Side-chain substitutions at a nanobody interface with a Copia-like N-terminal domain protein

The nanobody covers a largely hydrophobic helical face of its target, together with neighbouring loops that carry acidic and small polar residues. The target is a retrotransposon Copia-like N-terminal domain-containing protein from Pentapetalae. All structures and binding effects described here are computed, and none is measured experimentally.

Target sequence: MTGKEKTSPKFEDPNHPLYLHHSDHPGVVLVSQPLAEDNYSTWSRAMMMALRAKNKVGFVDGSLEKPGSSSADELQQWNRCNDMVKSWLLNSLSREIAPSVIYCDLALEIWALEIWVELKERF

Starting nanobody sequence: QVQLVESGGGLVQPGGSLRLSCAASGIPVELLIAGWYRQAPGKQRELVARSIISDYTYYADSVKGRFTISRDNDKSTVYLQMNSLKPEDTAVYYCNILAPDEPPFRLDRSWGQGTQVTVSS

Structure prediction before any mutation:
Amino acid sequence: MTGKEKTSPKFEDPNHPLYLHHSDHPGVVLVSQPLAEDNYSTWSRAMMMALRAKNKVGFVDGSLEKPGSSSADELQQWNRCNDMVKSWLLNSLSREIAPSVIYCDLALEIWALEIWVELKERF
Amino acid sequence: QVQLVESGGGLVQPGGSLRLSCAASGIPVELLIAGWYRQAPGKQRELVARSIISDYTYYADSVKGRFTISRDNDKSTVYLQMNSLKPEDTAVYYCNILAPDEPPFRLDRSWGQGTQVTVSS
């Protein structure tokens, strides 16, 4: 009942939001054209499509909240997923943009900063 | 150094409405990520609503359709319109703002002091 470790098998369900496929790794490049000064609309669509295919949109749209410390195994897996999505976002940025977001703790923060930068450039 | 002041809480009957405000004071700040959290006595703080810039919003299932987060970037202020209030919405409500700082960007996360919402007859 409650004496068993119950964390690893549920994260192996492909439909679970914290699932990571064995081919997922920090070096993967998800979009063919890095985010640059003039292609935000195209980049954001391509990145969102890729994240949706990996069931990871919740890490950038704010719908998947970081678990509290009382669920240590879920928190650990959440952190792994967040770090994975962060790496995919960083790999998709041009060298001009990447330094501005390297210190973000959350993938959500990188996503939000890129929206903010785009809006500032239009005004 | 962002200081946040929540207001608009109070005592309201079930089915009533309240509008919470959270104003950033001092120098104007960009509202990158803004959220409302709540904490009932003896419970952990939980996310109620989140706004990421103006395009993305999230609501907890327990408040979806009843609560609306909004923001006024010119006033560095975040709002939570709470309609159809229920006794289970009783809690201290906190706002949280993440704002960009200087380049390379550091992100300043700020919490307010909280405002009490009590829903009872």
């Amino acid at each position: 009942m409650t004496g068993k470790e119950k964390t690893s098998p549920k994260f192996e369900d492909p439909n679970h939001p914290l699932y990571l496929h064995h081919s997922d790794h920090p070096g993967v490049v998800l979009v063919s054209q890095p985010l640059a000064e003039d292609n935000y609309s195209t980049w954001s669509r391509a990145m969102m499509m890729a994240l949706r295919a990996k069931n990871k949109v919740g890490f950038v749209d704010g719908s998947l909240e970081k678990p509290g410390s009382s669920s240590a195994d879920e928190l650990q897996q959440w952190n792994r997923c967040n770090d994975m999505v962060k790496s995919w976002l960083l790999n998709s940025l041009s060298r001009e943009i990447a330094p501005s977001v390297i210190y973000c703790d959350l993938a959500l923060e990188i996503w939000a900063l890129e929206i903010w930068v785009e809006l500032k450039e239009r005004f | 150094q962002v200081q946040l002041v929540e207001s608009g809480g109070g005592l309201v009957q079930p089915g009533g409405s309240l509008r919470l405000s959270c104003a950033a004071s001092g120098i104007p700040v960009e509202l990158l990520i803004a959220g409302w959290y709540r904490q009932a006595p003896g419970k952990q703080r939980e996310l109620v609503a989140r706004s990421i810039i103006s395009d993305y919003t999230y609501y907890a299932d327990s408040v979806k359709g009843r609560f609306t987060i909004s923001r006024d970037n010119d006033k560095s202020t975040v709002y939570l319109q709470m309609n159809s209030l229920k006794p289970e919405d009783t809690a201290v409500y906190y706002c949280n703002i993440l704002a960009p700082d200087e380049p390379p960007f550091r992100l300043d996360r700020s919490w307010g002091q909280g405002t009490q919402v009590t829903v009872s007859s």

Numbering is sequential along each chain and follows no antibody scheme. In the starting model, binder Leu32 and Ile33 in CDR1 and Ile52 and Ile53 in CDR2 lie along the target helix bearing Leu108, Ala112 and Trp116. Binder Arg50 forms a salt bridge with target Glu65, while CDR3 reaches target Ser100, Glu109 and Trp116. Each candidate is compared with the parent sequence, the best design at that point. Substitutions arrive in groups, so their individual effects can only be inferred.

Candidate 1 combines I33V, Y56F and P104L and gives a predicted loss. In the parent sequence, binder Ile33 rests on target Leu108, Glu109 and Ala112, Tyr56 meets target Ile115, and Pro104 only grazes the target. The candidate cannot be placed reliably, so the effects of the shorter valine and the missing tyrosine hydroxyl remain unresolved.

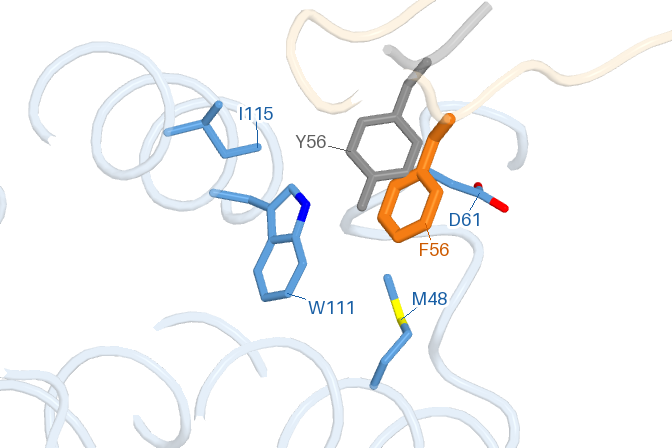
Y56F is shown near target Trp111 and Ile115, with the old side chain gray, the new one orange and target residues blue. In every panel, a dashed line is a polar contact in that particular model; some don't hold up in repeat predictions, and the text doesn't count them.

Candidate 2, with L32R, I33G and Y56V, also produces a predicted loss. Binder Leu32 originally covers target Ala112, Leu113 and Trp116. Placing a charge on this nonpolar patch while trimming binder positions 33 and 56 plausibly weakens packing, although no dependable binding geometry emerges to confirm it.

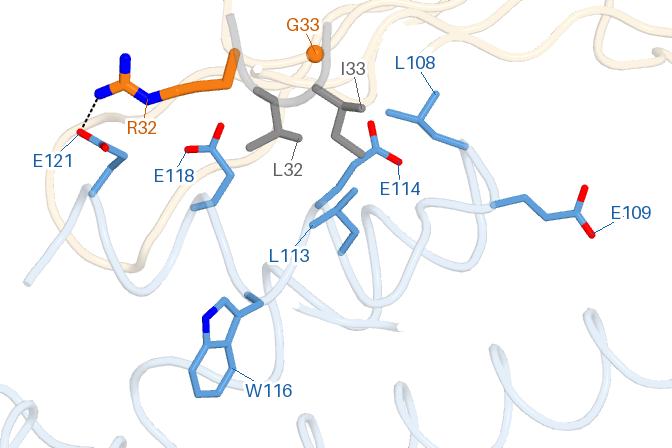
L32R and I33G are shown with target Leu108, Glu109, Leu113 and Trp116.

P104G, L107K and R109M leave predicted binding about unchanged in candidate 3. The binder gives up Leu107 packing against target Cys104 and Glu109, along with the Arg109 salt bridge to that glutamate. Binder Phe105 shifts from target Trp116 onto Cys104 and Glu109, which may compensate. The parent sequence is retained.

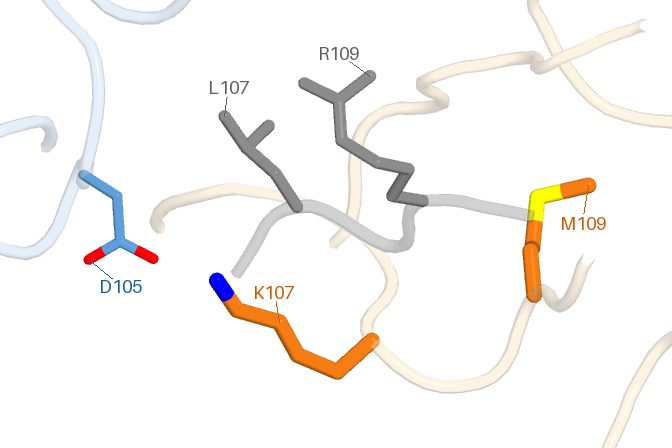
L107K and R109M appear near target Asp105, with the old binder superimposed on the new pose.

Candidate 4 carries I52F, L98F and R109K and shows a large predicted loss. Binder Ile52 lies against target Asp61 and Leu108 in the parent sequence, while binder Leu98 and Arg109 engage target Glu109. Lysine preserves the charge, so crowding by the phenyl rings is a reasonable suspicion, but the candidate's placement is uncertain.

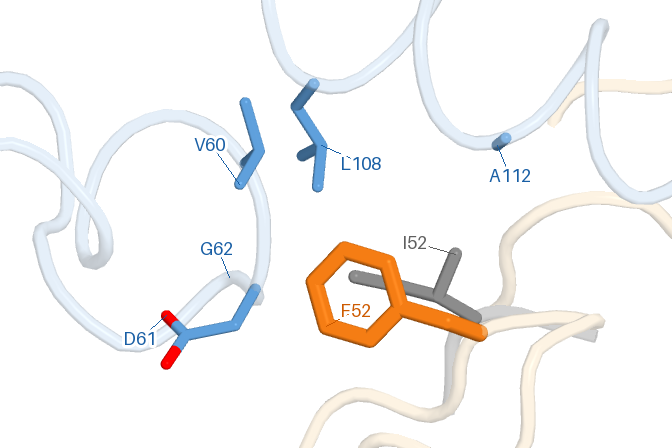
I52F is superimposed on the parent pose beside target Asp61, Leu108 and Ala112.

For candidate 5, Y56L, P100A and R109G bring a predicted loss. These substitutions shrink the side chains that meet target Ile115, Trp116 and Glu109, respectively. Less surface may be buried as a result, though the modelled complex is too uncertain to supply new contacts.

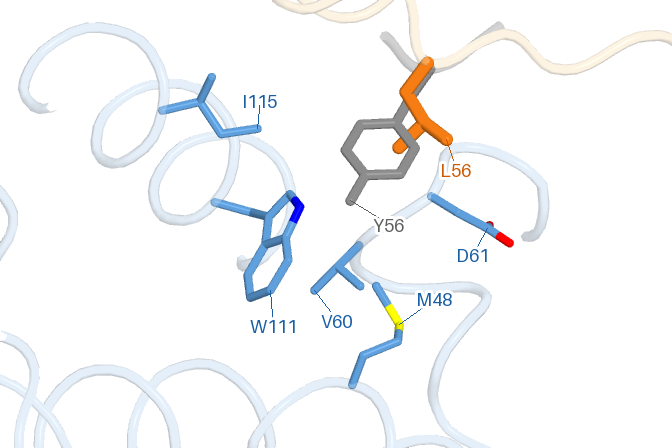
Y56L is shown among target Met48, Asp61, Trp111 and Ile115.

Candidate 6 introduces E30D, I52V and R109Y, yields a large predicted gain and becomes the parent sequence. Binder Asp30 keeps the packing on target Trp116 and adds a hydrogen bond, perhaps because the shorter acid aligns better with the indole NH. Binder Val52 retains target Leu108 but leaves Asp61, and binder Tyr109 trades the salt bridge for a glancing contact. Elsewhere, binder Pro104 and Arg106 settle onto target Ser100 and Tyr103, while Tyr58 releases target Gly62. Better seating of CDR3 may contribute, but no single substitution can be credited.

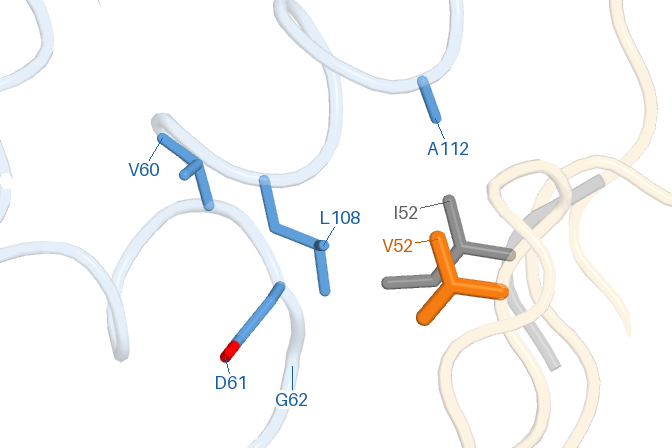
I52V is shown beside target Asp61, Leu108 and Ala112.

With F105M, L107M and Y109N, candidate 7 incurs a large predicted loss. In the parent sequence, binder Phe105 nestles among target Ser100, Leu113 and Trp116 and shares a backbone hydrogen bond with that serine. Met105 holds no stable contact, while Met107 keeps target Glu109 but loses Leu113. A flexible chain seems a poor replacement for the rigid ring at position 105.

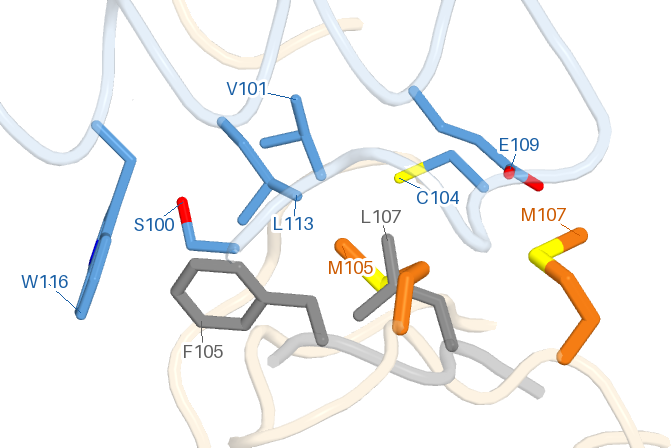
F105M and L107M are shown with target Ser100, Glu109, Leu113 and Trp116.

Candidate 8 combines I33R, P104L and F105L, and the result is a large predicted loss. No reliable complex is obtained. Arginine may be too long and polar for the space binder Ile33 fills beside target Leu108 and Ala112, and the leucines replace the CDR3 rings that rest on target Ser100.

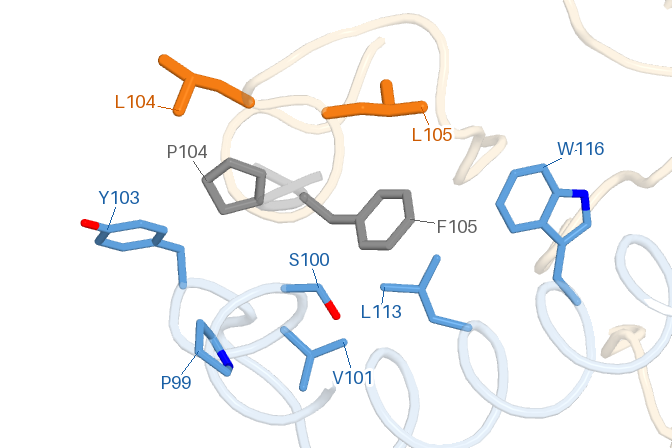
F105L and P104L are overlaid on the parent pose near target Ser100, Tyr103 and Trp116.

I53L, Y56R and P100G give candidate 9 a large predicted loss. In the parent sequence, binder Ile53 spans target Ala112, Ile115, Trp116 and Leu119, Tyr56 meets target Asp61, and Pro100 lies against target Trp116. Altered branching, added charge or a looser CDR3 could each matter, and the uncertain pose cannot distinguish them.

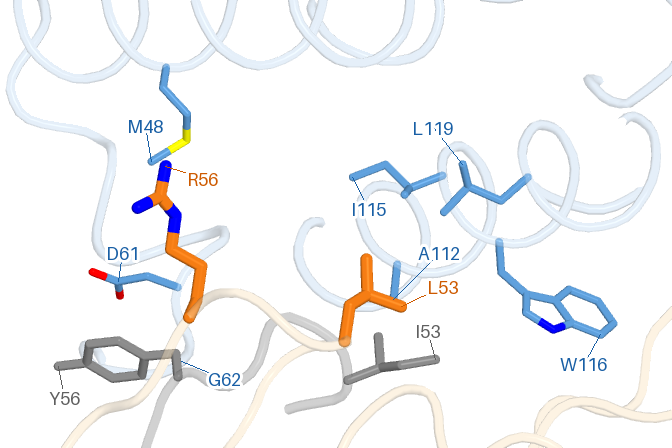
I53L and Y56R appear with target Asp61, Ala112, Ile115 and Trp116.

Candidate 10, bearing Y58F, P104R and Y109E, registers a large predicted loss. Binder Phe58 keeps target Ser63 and adds Gly62, but binder Arg104 abandons the proline's contacts with target Ser100 and Tyr103. Binder Phe105 also detaches from that serine, and Asp30 loses packing on target Trp116. The new glutamate sits near target Asp105, suggesting that charge repulsion compounds the disturbed CDR3 fit.

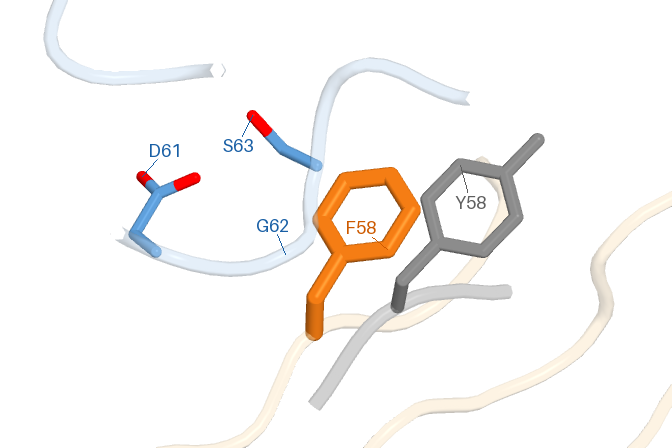
Y58F is shown against target Asp61, Gly62 and Ser63.

In candidate 11, I33V, P104T and R106E lead to a large predicted loss. Binder Val33 reaches only target Leu108, and Thr104 and Glu106 disengage from the region around target Tyr103. Binder Phe105 loses its backbone hydrogen bond and its contact with target Leu113. New packing of binder Tyr56 on target Met48 and Trp111, and a salt bridge from binder Glu102 to target Lys120, apparently do not compensate.

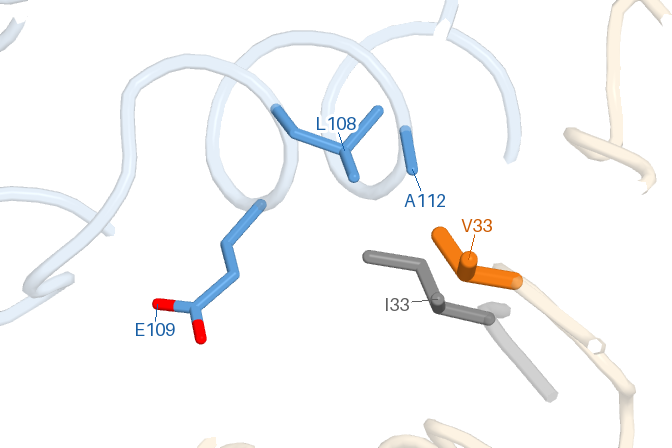
I33V is shown facing target Leu108, Glu109 and Ala112.

Candidate 12 contains L32G, Y56R and L98F and returns a large predicted loss. Glycine removes the side chain covering target Ala112, Leu113 and Trp116, while phenylalanine adds bulk beside target Glu109. Binder Arg56 could in principle pair with target Asp61, but there is no trustworthy pose to support this.

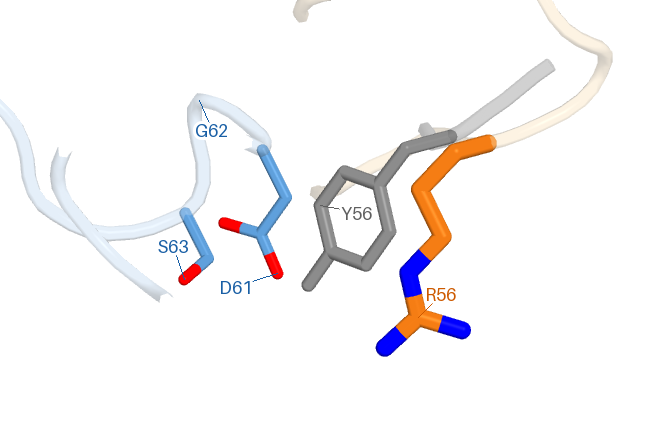
Y56R is placed on the parent pose next to target Asp61, Gly62 and Ser63.

Y56H, P100W and R106L together produce a large predicted loss in candidate 13. The original residues contact target Asp61, Trp116 and Tyr103, respectively, and their replacements cannot be located with confidence. One possible cause is that tryptophan both overfills the proline's space and removes its restraint on the CDR3 backbone.

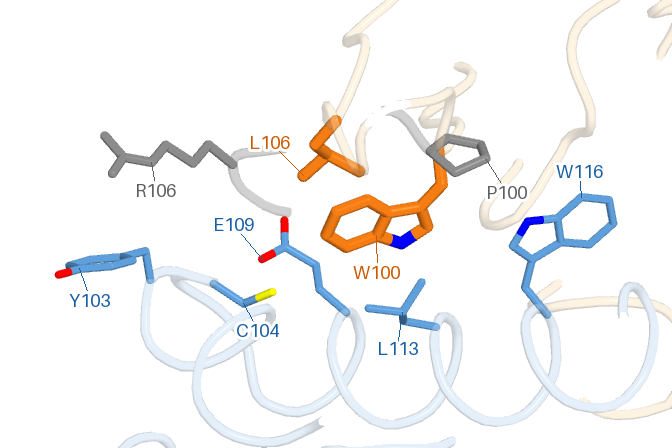
P100W and R106L are shown near target Tyr103, Leu113 and Trp116.

Candidate 14, with L32I, Y58R and L107M, is predicted to be roughly neutral. Binder Ile32 preserves the leucine's hydrophobic contacts, and Arg58 exchanges target Ser63 for a salt bridge with target Glu65. Binder Met107 keeps target Glu109 and swaps Leu113 for Cys104. Binder Phe105 adds target Val117, and Tyr109 takes over from Leu98 against target Glu109. These exchanges appear to balance, and the parent sequence stays.

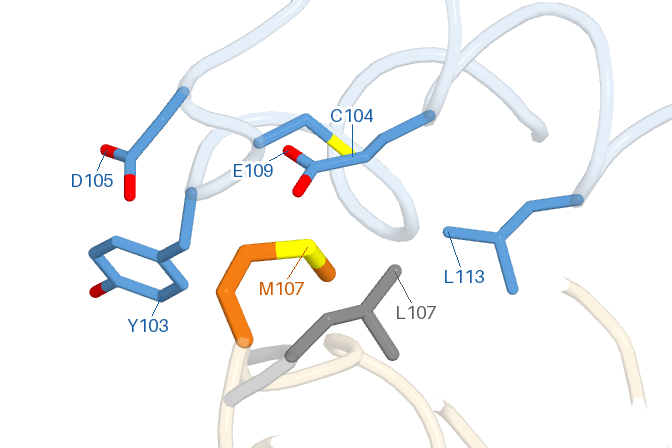
L107M is shown with target Cys104, Glu109 and Leu113.

Candidate 15 makes the substitutions Y58H, F105V and Y109I, with a large predicted loss. Binder His58 still meets target Ser63, but Val105 only skims the site that phenylalanine fills, and Ile109 has no lasting contact. Binder Pro104 and Arg106 lose target Ser100 and Tyr103, respectively, suggesting that the aromatic ring helps seat its neighbours.

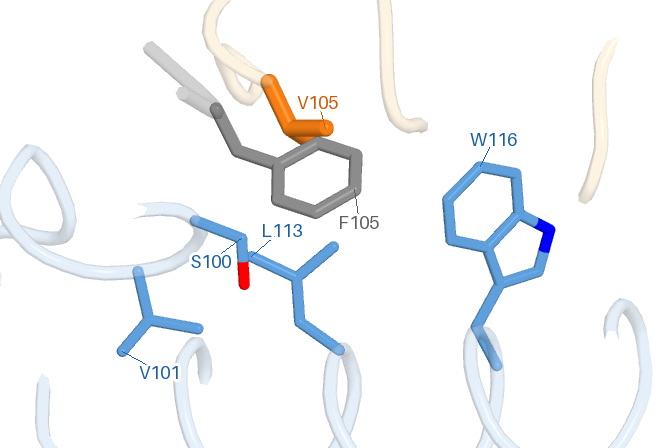
F105V is shown among target Ser100, Val101, Leu113 and Trp116.

For Y58K, L98V and F105V in candidate 16, the outcome is again a large predicted loss. Binder Lys58 gains a hydrogen bond to the backbone of target Ser63, while Val98 no longer reaches target Glu109. Binder Val105 keeps target Ser100 and Leu113 but loses Trp116 and the backbone hydrogen bond. Its neighbours Pro104 and Arg106 lose their packing too, reinforcing the inference from candidate 15.

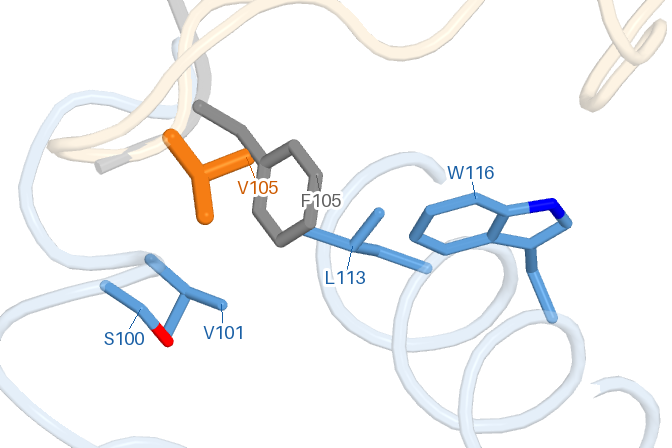
F105V appears beside target Ser100, Leu113 and Trp116.

Candidate 17 brings together D30I, R50H and Y56H and shows a large predicted loss. An isoleucine side chain cannot reproduce the hydrogen bond from binder Asp30 to target Trp116. Histidine, shorter and mostly neutral, is unlikely to match binder Arg50 in bridging target Glu65 and the Gly62 backbone. These arguments rest on chemistry, since the candidate's orientation is unresolved.

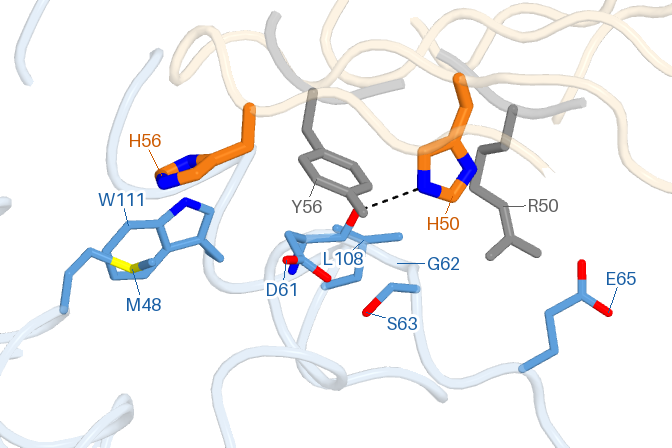
Y56H and R50H are shown with target Asp61, Gly62, Glu65 and Trp111.

In candidate 18, I33V, I53V and D55S give a predicted gain and are carried forward. Binder Val33 retains only target Leu108, Val53 keeps target Ala112 and Ile115 while releasing Trp116 and Leu119, and binder Ser55 brushes target Ile115. Meanwhile, binder Val52 gains target Ala112, and Tyr56 both packs against and hydrogen-bonds to target Trp111. The smaller side chains may let CDR2 settle more favourably on the helix, although removing the aspartate's charge could also contribute.

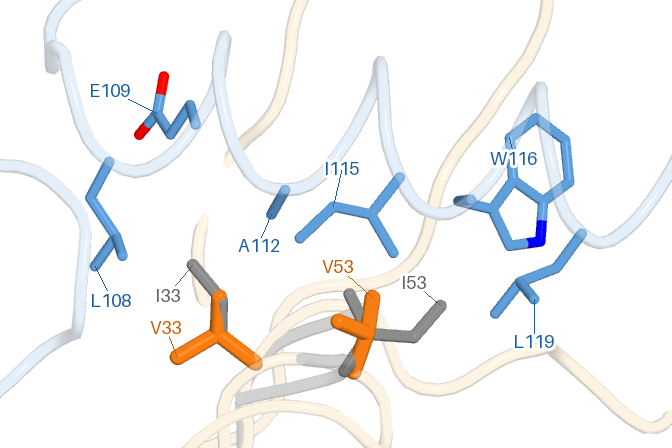
I53V and I33V are shown along target Leu108, Ala112, Ile115 and Trp116.

Candidate 18 is the best design overall, with a confidently modelled interface and a large predicted gain over the start. It carries E30D, I33V, I52V, I53V, D55S and R109Y.

Final nanobody sequence: QVQLVESGGGLVQPGGSLRLSCAASGIPVDLLVAGWYRQAPGKQRELVARSVVSSYTYYADSVKGRFTISRDNDKSTVYLQMNSLKPEDTAVYYCNILAPDEPPFRLDYSWGQGTQVTVSS

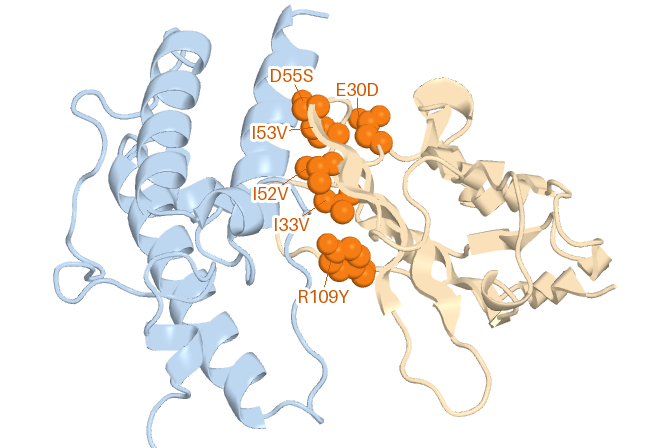
The final complex is shown with the target pale blue, the binder pale orange and side chains that differ from the start as orange spheres.

The predictions favor a binder that covers the target helix from Leu108 to Trp116 with compact aliphatic side chains: leucine or isoleucine at binder position 32, and valines at 33, 52 and 53. Context matters, since I33V also occurs in candidates with predicted losses. In CDR3, the favored arrangement has an aromatic Phe105 against target Ser100, Leu113 and Trp116, supported by binder Leu98, Pro100, Pro104 and Arg106. Polar contacts border this core, joining binder Asp30 to target Trp116, binder Tyr56 to target Trp111, and binder Arg50 and framework Tyr37 to target Glu65.

Binder positions 58 and 107 accept some variation, and the starting salt bridge from position 109 appears dispensable. The predictions disfavor glycine or arginine at binder positions 32 and 33, bulky rings at 52, 98 and 100, and an acid at 109 near target Asp105. Every candidate that replaces binder Tyr56 or Phe105 shows a predicted loss, which argues for keeping both aromatic residues, although neither is ever substituted alone.